# Mutating a nanobody against a streptococcal MarR regulator

The target is a MarR family transcriptional regulator from an unclassified Streptococcus.

Target sequence: MQGPFERFRLFVNLLESRARSLAKDYAVENLAGPQGVSLLYLINHQKEESYIRDIERRLKVSKSVASGLIKRMEKNGYVTIVPSQKDKRYKQVLLTDLGKTEGQRFSIFVDAIHDQLFEGISKSDIRTALHVLDRLQKNLEKGDQDV

Starting nanobody, numbered sequentially rather than by an antibody scheme: QVQLVESGGGLVQAGGSLRLSCAASGNIPRYYLLGWYRQTPGSQRELVATIVLRKNRPAGNTNYVDSVKGRFTISGDNAKNTVYLQMSSLKPEDTAVYYCNLEEVPPKKGRFTDYWGQGTQVTVSS

Computed backbone of the complex, before any changes:
Amino acid sequence: MQGPFERFRLFVNLLESRARSLAKDYAVENLAGPQGVSLLYLINHQKEESYIRDIERRLKVSKSVASGLIKRMEKNGYVTIVPSQKDKRYKQVLLTDLGKTEGQRFSIFVDAIHDQLFEGISKSDIRTALHVLDRLQKNLEKGDQDV
Amino acid sequence: QVQLVESGGGLVQAGGSLRLSCAASGNIPRYYLLGWYRQTPGSQRELVATIVLRKNRPAGNTNYVDSVKGRFTISGDNAKNTVYLQMSSLKPEDTAVYYCNLEEVPPKKGRFTDYWGQGTQVTVSS
Repeated sequence: MQGPFERFRLFVNLLESRARSLAKDYAVENLAGPQGVSLLYLINHQKEESYIRDIERRLKVSKSVASGLIKRMEKNGYVTIVPSQKDKRYKQVLLTDLGKTEGQRFSIFVDAIHDQLFEGISKSDIRTALHVLDRLQKNLEKGDQDV
Repeated sequence: QVQLVESGGGLVQAGGSLRLSCAASGNIPRYYLLGWYRQTPGSQRELVATIVLRKNRPAGNTNYVDSVKGRFTISGDNAKNTVYLQMSSLKPEDTAVYYCNLEEVPPKKGRFTDYWGQGTQVTVSS
């Protein structure tokens, strides 16, 4: 497994390095990472209430990490946290107008990464690669189900 | 250099509809954010709606301010380099000069470049 694992490690490092460089060019370096991913989630789920637990699940992080992230996003002016209209025991995360426009700029940055990453690669090959990655992920999750 | 021309403004009765157009010409960027803004005398320009546009792709995400959600729809026609704002259920409070703004993405050398149209008057009578 050293060969495939080393290859995956190198690929991830290159992708992260390239993403950071592009984020600077796109003036979204503050959003490169969890804040940007969270903004995209919120923009795509505006028809219903979004909660901190939705961010926990989307990012696969703990409640404390998600809460800290959302507080930073509120401080940066991207979201507000208000009581749920469905159940006042819960708090929903609402986009501000700034959060909406910054999320749109971040979506363009994501489009640019995808255009560079998949350049010259057929849709069939991309589909196959994504399918293989999904199967690899499922194999790792089976290991977590052991006693 | 990008030029924007708004059209479609006018006088309309409350509850009526108008469709604004923003035609872009010149050196259109590969990625851009197009926004409709409105302004009343003595106030700053207010965002109304935005749309992500990309060359040779369907239009991306749209956003609206709360006061126009469900009444206004922003859309784009990439073949014509034109963006529309369909305004329905118009209220006297929607009376303003409406401006089209195109923001080029990414910024060049850390500088955001945007372009504004001349504006088109919308007047909603009660």

All structures and binding effects here are inferred by computation, not observed in experiments.

## Candidate 1: V52N

Problem: What happens when a valine in the binder's CDR2 becomes a polar asparagine?

Solution: The candidate is predicted to bind more weakly. V52 rests against the target's Q104 and I108, while N52 keeps the I108 contact and hydrogen bonds to the Q104 backbone. The new bond may not repay the cost of taking an amide out of water. The starting design remains the current lead.

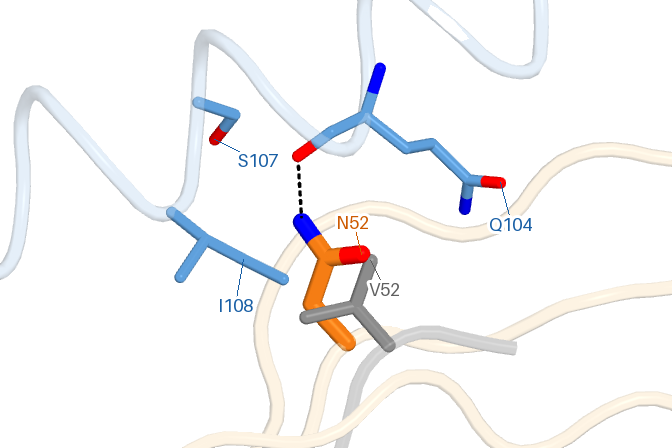
V52N beside target Q104, S107 and I108, with the old side chain gray, the new one orange and the target's residues blue. Here and below, any dashes link polar atoms that lie close in one sampled model; only those that persist from model to model count as bonds in the text.

## Candidate 2: R111K and F112W

Problem: How does CDR3 respond to exchanging one basic residue for another and enlarging the neighboring aromatic ring?

Solution: The modelled interface improves. Binder position 111 has no lasting target contact as either arginine or lysine. F112 lies against target A27, whereas W112 lies against target R105. A broad indole ring suits an arginine partner, so F112W is the likelier cause, although neither mutation is tested alone. Both enter the current lead.

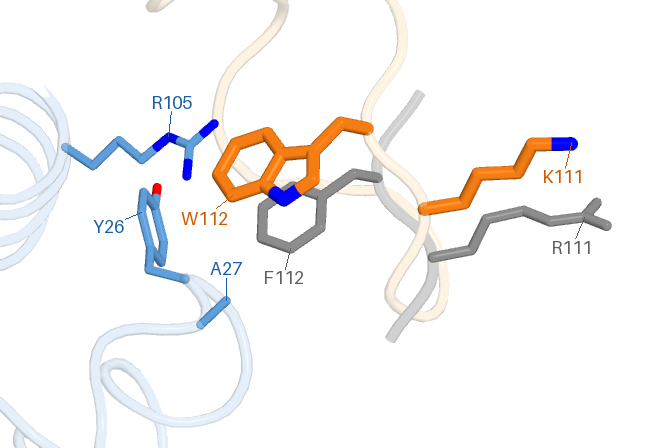
F112W and R111K, with target Y26, A27 and R105.

## Candidate 3: R30K and Y31N

Problem: In CDR1, what follows from replacing arginine with lysine and tyrosine with asparagine?

Solution: This is a predicted loss, and the current lead stands. R30 forms a salt bridge with target D115 that K30 does not maintain. Y31 covers target I108 and A112 and hydrogen bonds to D115, but the smaller N31 reaches only I108. Both mutations give up a link to D115, so either could be responsible.

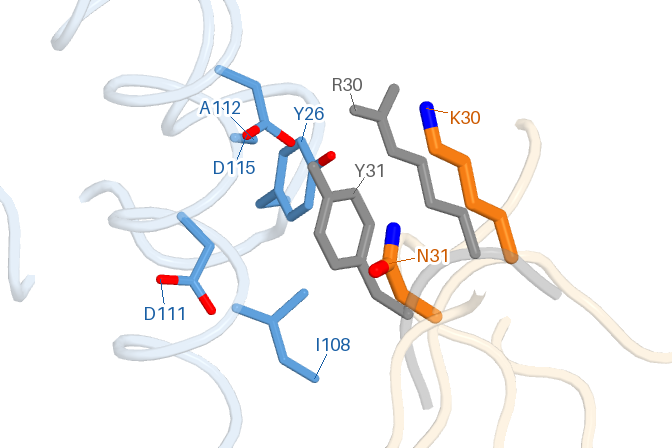
Y31N and R30K near target I108, D111, A112 and D115.

## Candidate 4: R57E and P106R

Problem: What if a CDR2 charge is reversed while a CDR3 proline becomes arginine?

Solution: The candidate ranks lower and is set aside. R57 forms salt bridges with target D111 and D115, whereas E57 puts a negative charge near D115, probably causing repulsion. P106 sits against target Y26, but R106 only grazes D25.

Elsewhere, binder Y31 trades its contact with target A112 for D111 and D115, binder V105 leaves target I108, and binder N61 gains a hydrogen bond to target N44.

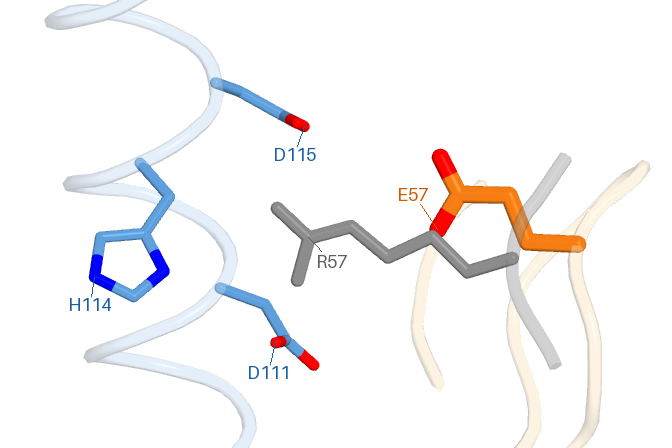
R57E, with target D111, H114 and D115.

## Candidate 5: Y31R and L33T

Problem: How does CDR1 fare with arginine in place of tyrosine and threonine in place of leucine?

Solution: The predicted loss is large, and neither mutation is kept. In the current lead, Y31 contacts target I108, A112 and D115, and L33 meets target Q104 and I108. The candidate cannot be placed reliably on the target, so its contacts are unknown. Reduced hydrophobic cover around I108 is a plausible cause.

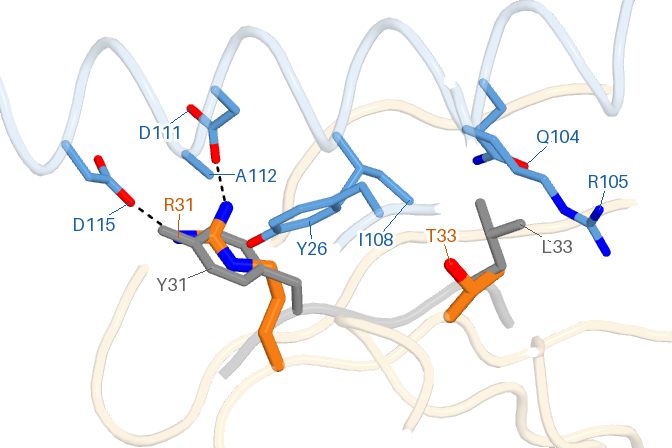
Y31R and L33T among target Q104, I108, A112 and D115.

## Candidate 6: Y31R and R57Y

Problem: What comes of swapping a tyrosine and an arginine between CDR1 and CDR2?

Solution: The candidate is predicted to bind far more weakly and is dropped. No dependable binding arrangement emerges. The swap removes both the Y31 ring over target I108 and A112 and the R57 salt bridges to target D111 and D115. Since overall composition is unchanged, the placement of ring and charge appears to matter.

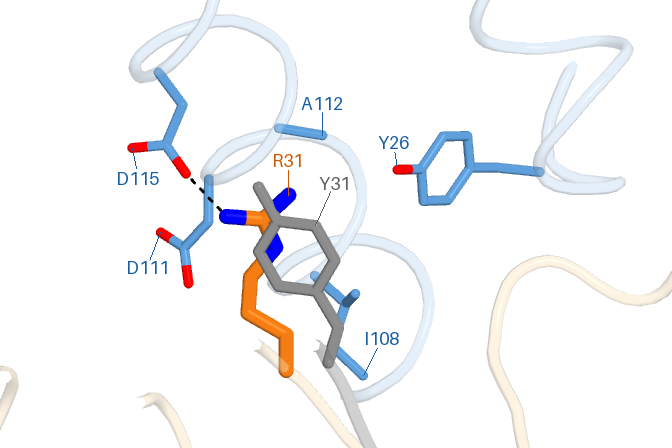
Y31R, with target I108, D111, A112 and D115.

## Candidate 7: P107A

Problem: What is the effect of exchanging a rigid CDR3 proline for alanine?

Solution: Predicted binding is about the same, and the current lead keeps P107. A107 lacks the proline's contact with target Y26, and binder P106 and V105 lose contact with target Y26 and I108, respectively. In return, the binder's G110 backbone and W112 hydrogen bond to the target backbone at D25 and Y26, and binder Y31 reaches target D111. The loop seems to settle into a comparable fit.

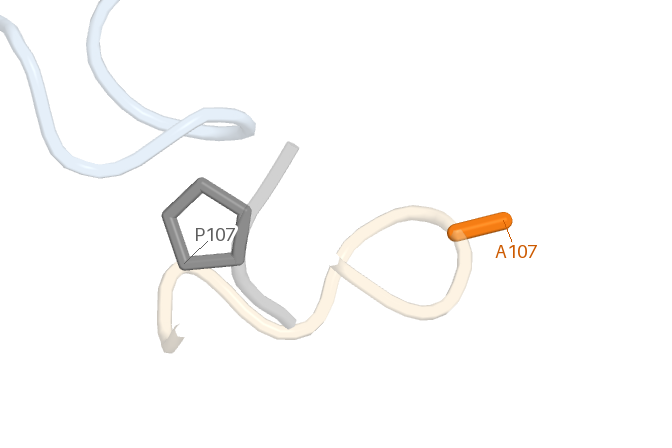
P107A, with the old binder laid onto the new pose and no target residue near enough to draw.

## Candidate 8: P106F and W112Q

Problem: Suppose CDR3 gains an aromatic ring at one position and trades one for glutamine at another. What results?

Solution: The modelled interface deteriorates, so the current lead stays. F106 keeps the proline's contact with target Y26 and adds F109 and A112, but Q112 lacks the tryptophan's hold on target R105.

In the binder's framework, N63 loses hydrogen bonds to target Q46, Q104 and the K100 backbone while gaining one to T101, and binder D66 approaches the similarly charged target D97. These changes may outweigh the added packing.

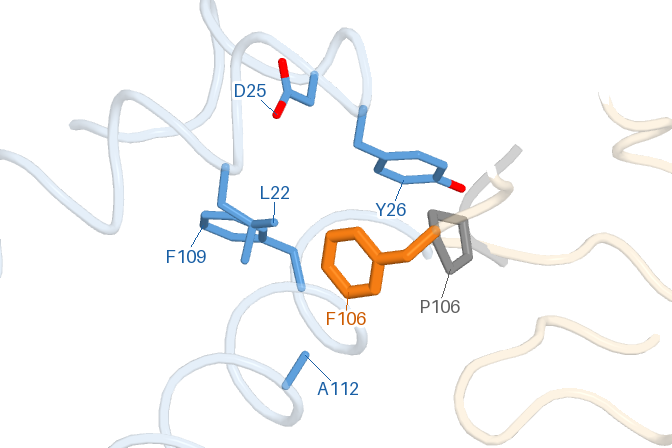
P106F near target Y26, F109 and A112.

## Candidate 9: E103D

Problem: How does shortening an acidic CDR3 side chain by one carbon affect the design?

Solution: It ranks lower, and E103 is retained. Both glutamate and aspartate form a salt bridge with target R105, so the contacts alone do not explain the result. Glutamate's longer reach may allow a more comfortable geometry.

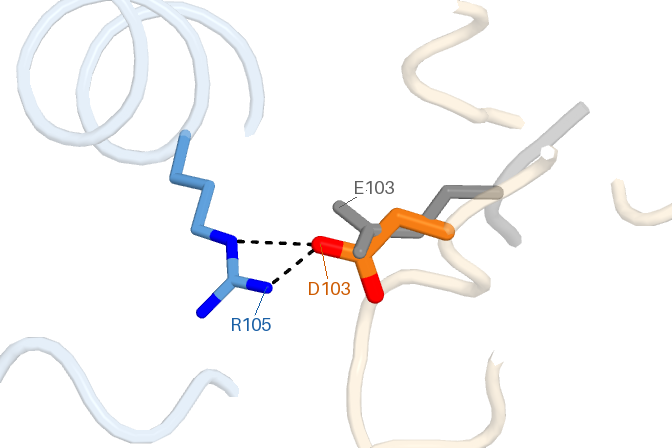
E103D beside target R105.

## Candidate 10: R57M and P107G

Problem: What happens with an uncharged methionine in CDR2 and a flexible glycine in CDR3?

Solution: The pair brings a predicted loss and is discarded. Neither new residue holds onto the target, so the R57 salt bridges to target D111 and D115 and the P107 contact with target Y26 disappear. Binder Y31 and W112 gain contacts, while binder N63 loses its bond to the target K100 backbone and V105 leaves target I108. Because P107A is tolerated, the missing charge is the stronger suspect, though glycine could also loosen the loop.

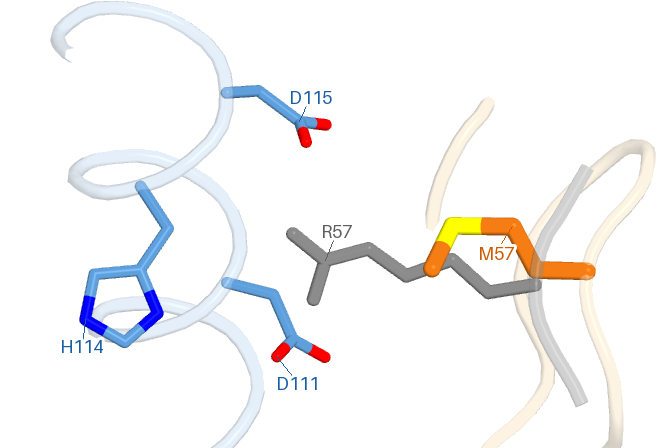
R57M, with target D111, H114 and D115.

## Candidate 11: V105L

Problem: What does a longer hydrophobic side chain do at this CDR3 position?

Solution: The candidate is predicted to bind more weakly, leaving the current lead in place. L105 keeps the valine's contacts with target Y26 and I108 and adds target R105, so lost contacts are not the explanation. Perhaps the extra bulk crowds a site where binder E103 and W112 already engage that arginine.

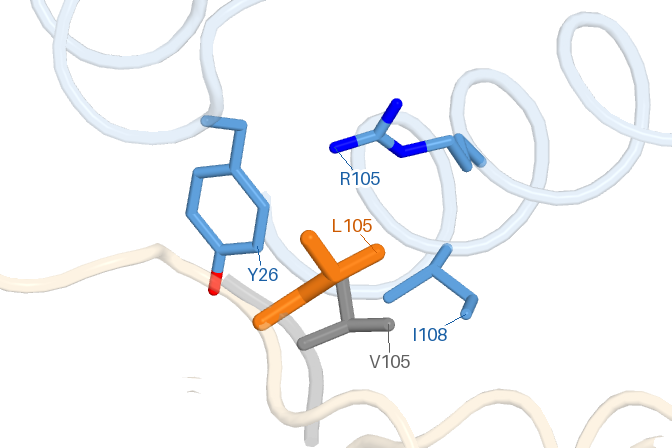
V105L among target Y26, R105 and I108.

## Candidate 12: V52L and R54Y

Problem: How does CDR2 take a larger aliphatic residue together with tyrosine in place of arginine?

Solution: It ranks far lower and is not carried forward. In the current lead, V52 meets target Q104 and I108, and R54 lies along target D111 in a salt bridge. Tyrosine cannot supply that charge, and leucine may fit poorly, but the candidate's placement is too uncertain to show either effect.

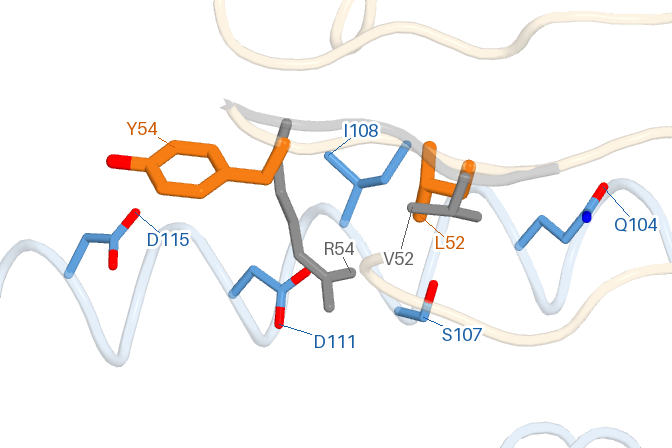
V52L and R54Y laid onto the earlier design's pose, with target Q104, I108 and D111.

## Candidate 13: Y31N and I51L

Problem: What if asparagine at CDR1 position 31 is paired with an isoleucine-to-leucine mutation in CDR2?

Solution: A large predicted loss follows, and the current lead is unchanged. No trustworthy complex is obtained. Binder I51 only brushes target Q104, while Y31 engages target I108, A112 and D115, making the missing tyrosine a natural suspect. Yet Y31N costs less alongside R30K, so I51L may contribute, perhaps by disturbing the support for CDR2.

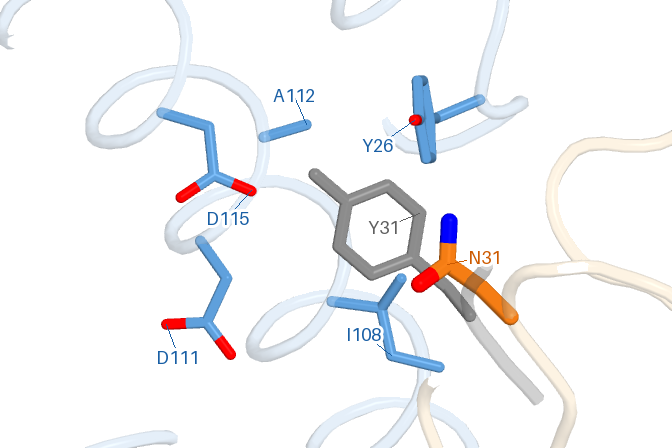
Y31N near target I108, D111, A112 and D115.

## Candidate 14: L33Q and V105M

Problem: What is the result of placing a polar glutamine in CDR1 and a long methionine in CDR3?

Solution: The candidate is predicted to bind much more weakly, and both mutations are dropped. Binder L33 and V105 share target I108 and also touch target Q104 and Y26, respectively. Their replacements have no reliably modelled contacts. Added polarity at 33, added length at 105, or both may disrupt this hydrophobic cluster.

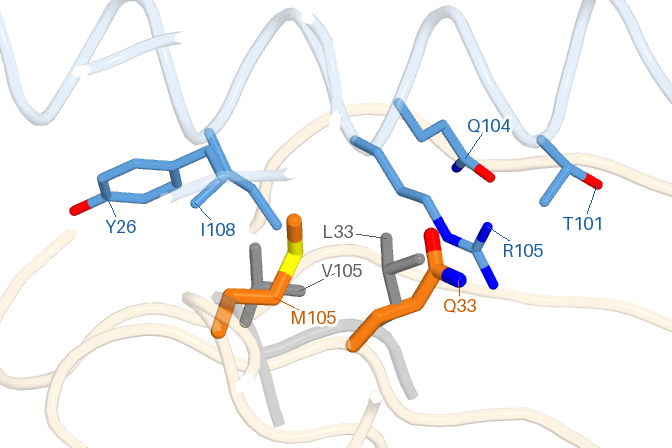
V105M and L33Q, with target Y26, Q104, R105 and I108.

## Candidate 15: Y31R and Y32H

Problem: How does the design fare when adjacent CDR1 tyrosines become arginine and histidine?

Solution: The modelled interface deteriorates sharply, so both tyrosines stay. R31 still lies against target I108 and A112 and replaces the hydrogen bond to D115 with a salt bridge. H32, like Y32, only skims target I108. These contacts do not account for so large a loss. Every candidate containing Y31R fares very poorly, however, suggesting that a flexible charged chain cannot stand in for the ring.

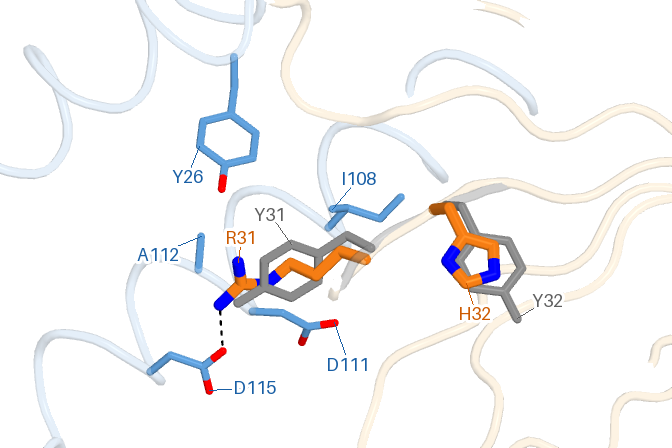
Y31R and Y32H beside target I108, A112 and D115.

## Candidate 16: L33I

Problem: What changes when a CDR1 leucine becomes its isomer, isoleucine?

Solution: The candidate is predicted to bind more tightly, and L33I joins the current lead. Both residues sit against target Q104 and I108, so the contacts do not reveal why. Isoleucine stays hydrophobic but branches nearer the backbone, which may give a snugger fit. Threonine shares that branching but is polar, and its candidate, which also carries Y31R, ranks far lower.

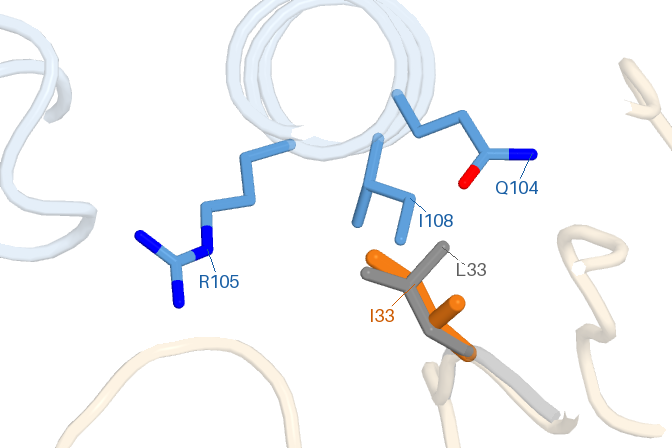
L33I, with target Q104, R105 and I108.

## Candidate 17: V105P and P106N

Problem: What happens when a CDR3 proline moves one position earlier and asparagine takes its old place?

Solution: This is a predicted gain, and both mutations enter the current lead. P105 keeps the valine's contact with target Y26 but not I108, and N106 leaves Y26 for a faint touch on target D25. Meanwhile, binder Y31 gains packing against target D111 and D115, and binder I33 reaches target R105. The reshaped loop may let CDR1 seat more closely, though neither mutation can be credited alone.

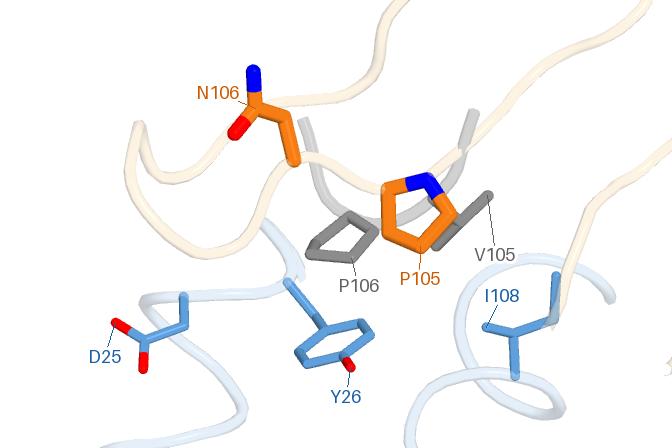
V105P and P106N near target D25, Y26 and I108.

## The design with L33I, V105P, P106N, R111K and F112W

Candidate 17 is the best design overall. It ranks far higher than the starting nanobody, and its interface is modelled with confidence.

Final sequence: QVQLVESGGGLVQAGGSLRLSCAASGNIPRYYILGWYRQTPGSQRELVATIVLRKNRPAGNTNYVDSVKGRFTISGDNAKNTVYLQMSSLKPEDTAVYYCNLEEPNPKKGKWTDYWGQGTQVTVSS

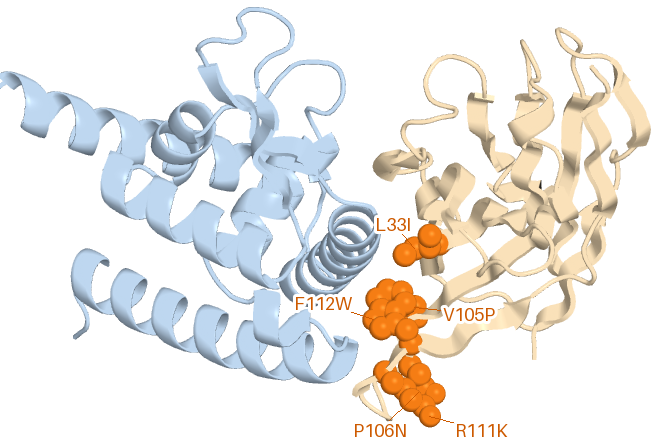
The whole final complex, with the target pale blue, the binder pale orange and the side chains that differ from the start as orange spheres.

## What this target wants from a binder

The predictions favor hydrophobic cover of the target helix around Q104 and I108, supplied by the binder's branched I33 and V52 and aromatic Y31. They also favor complementary charges, with binder R30 and R57 facing target D115, R54 facing target D111, and E103 facing target R105.

In CDR3, the preferred combination puts compact P105, followed by N106, against target Y26, while the broad ring of W112 spans target Y26, R105 and I108. The binder's T50 and framework residues N61 to Y64 add hydrogen bonds, and its D66 pairs with target K100, although no candidate mutates these positions.

The predictions argue against asparagine at binder position 52, aspartate at 103 and leucine at 105. On the evidence of paired mutations, they also discourage replacing Y31, making position 33 polar or removing the arginines that face the target's acidic patch. They favor a close fit over added contacts alone.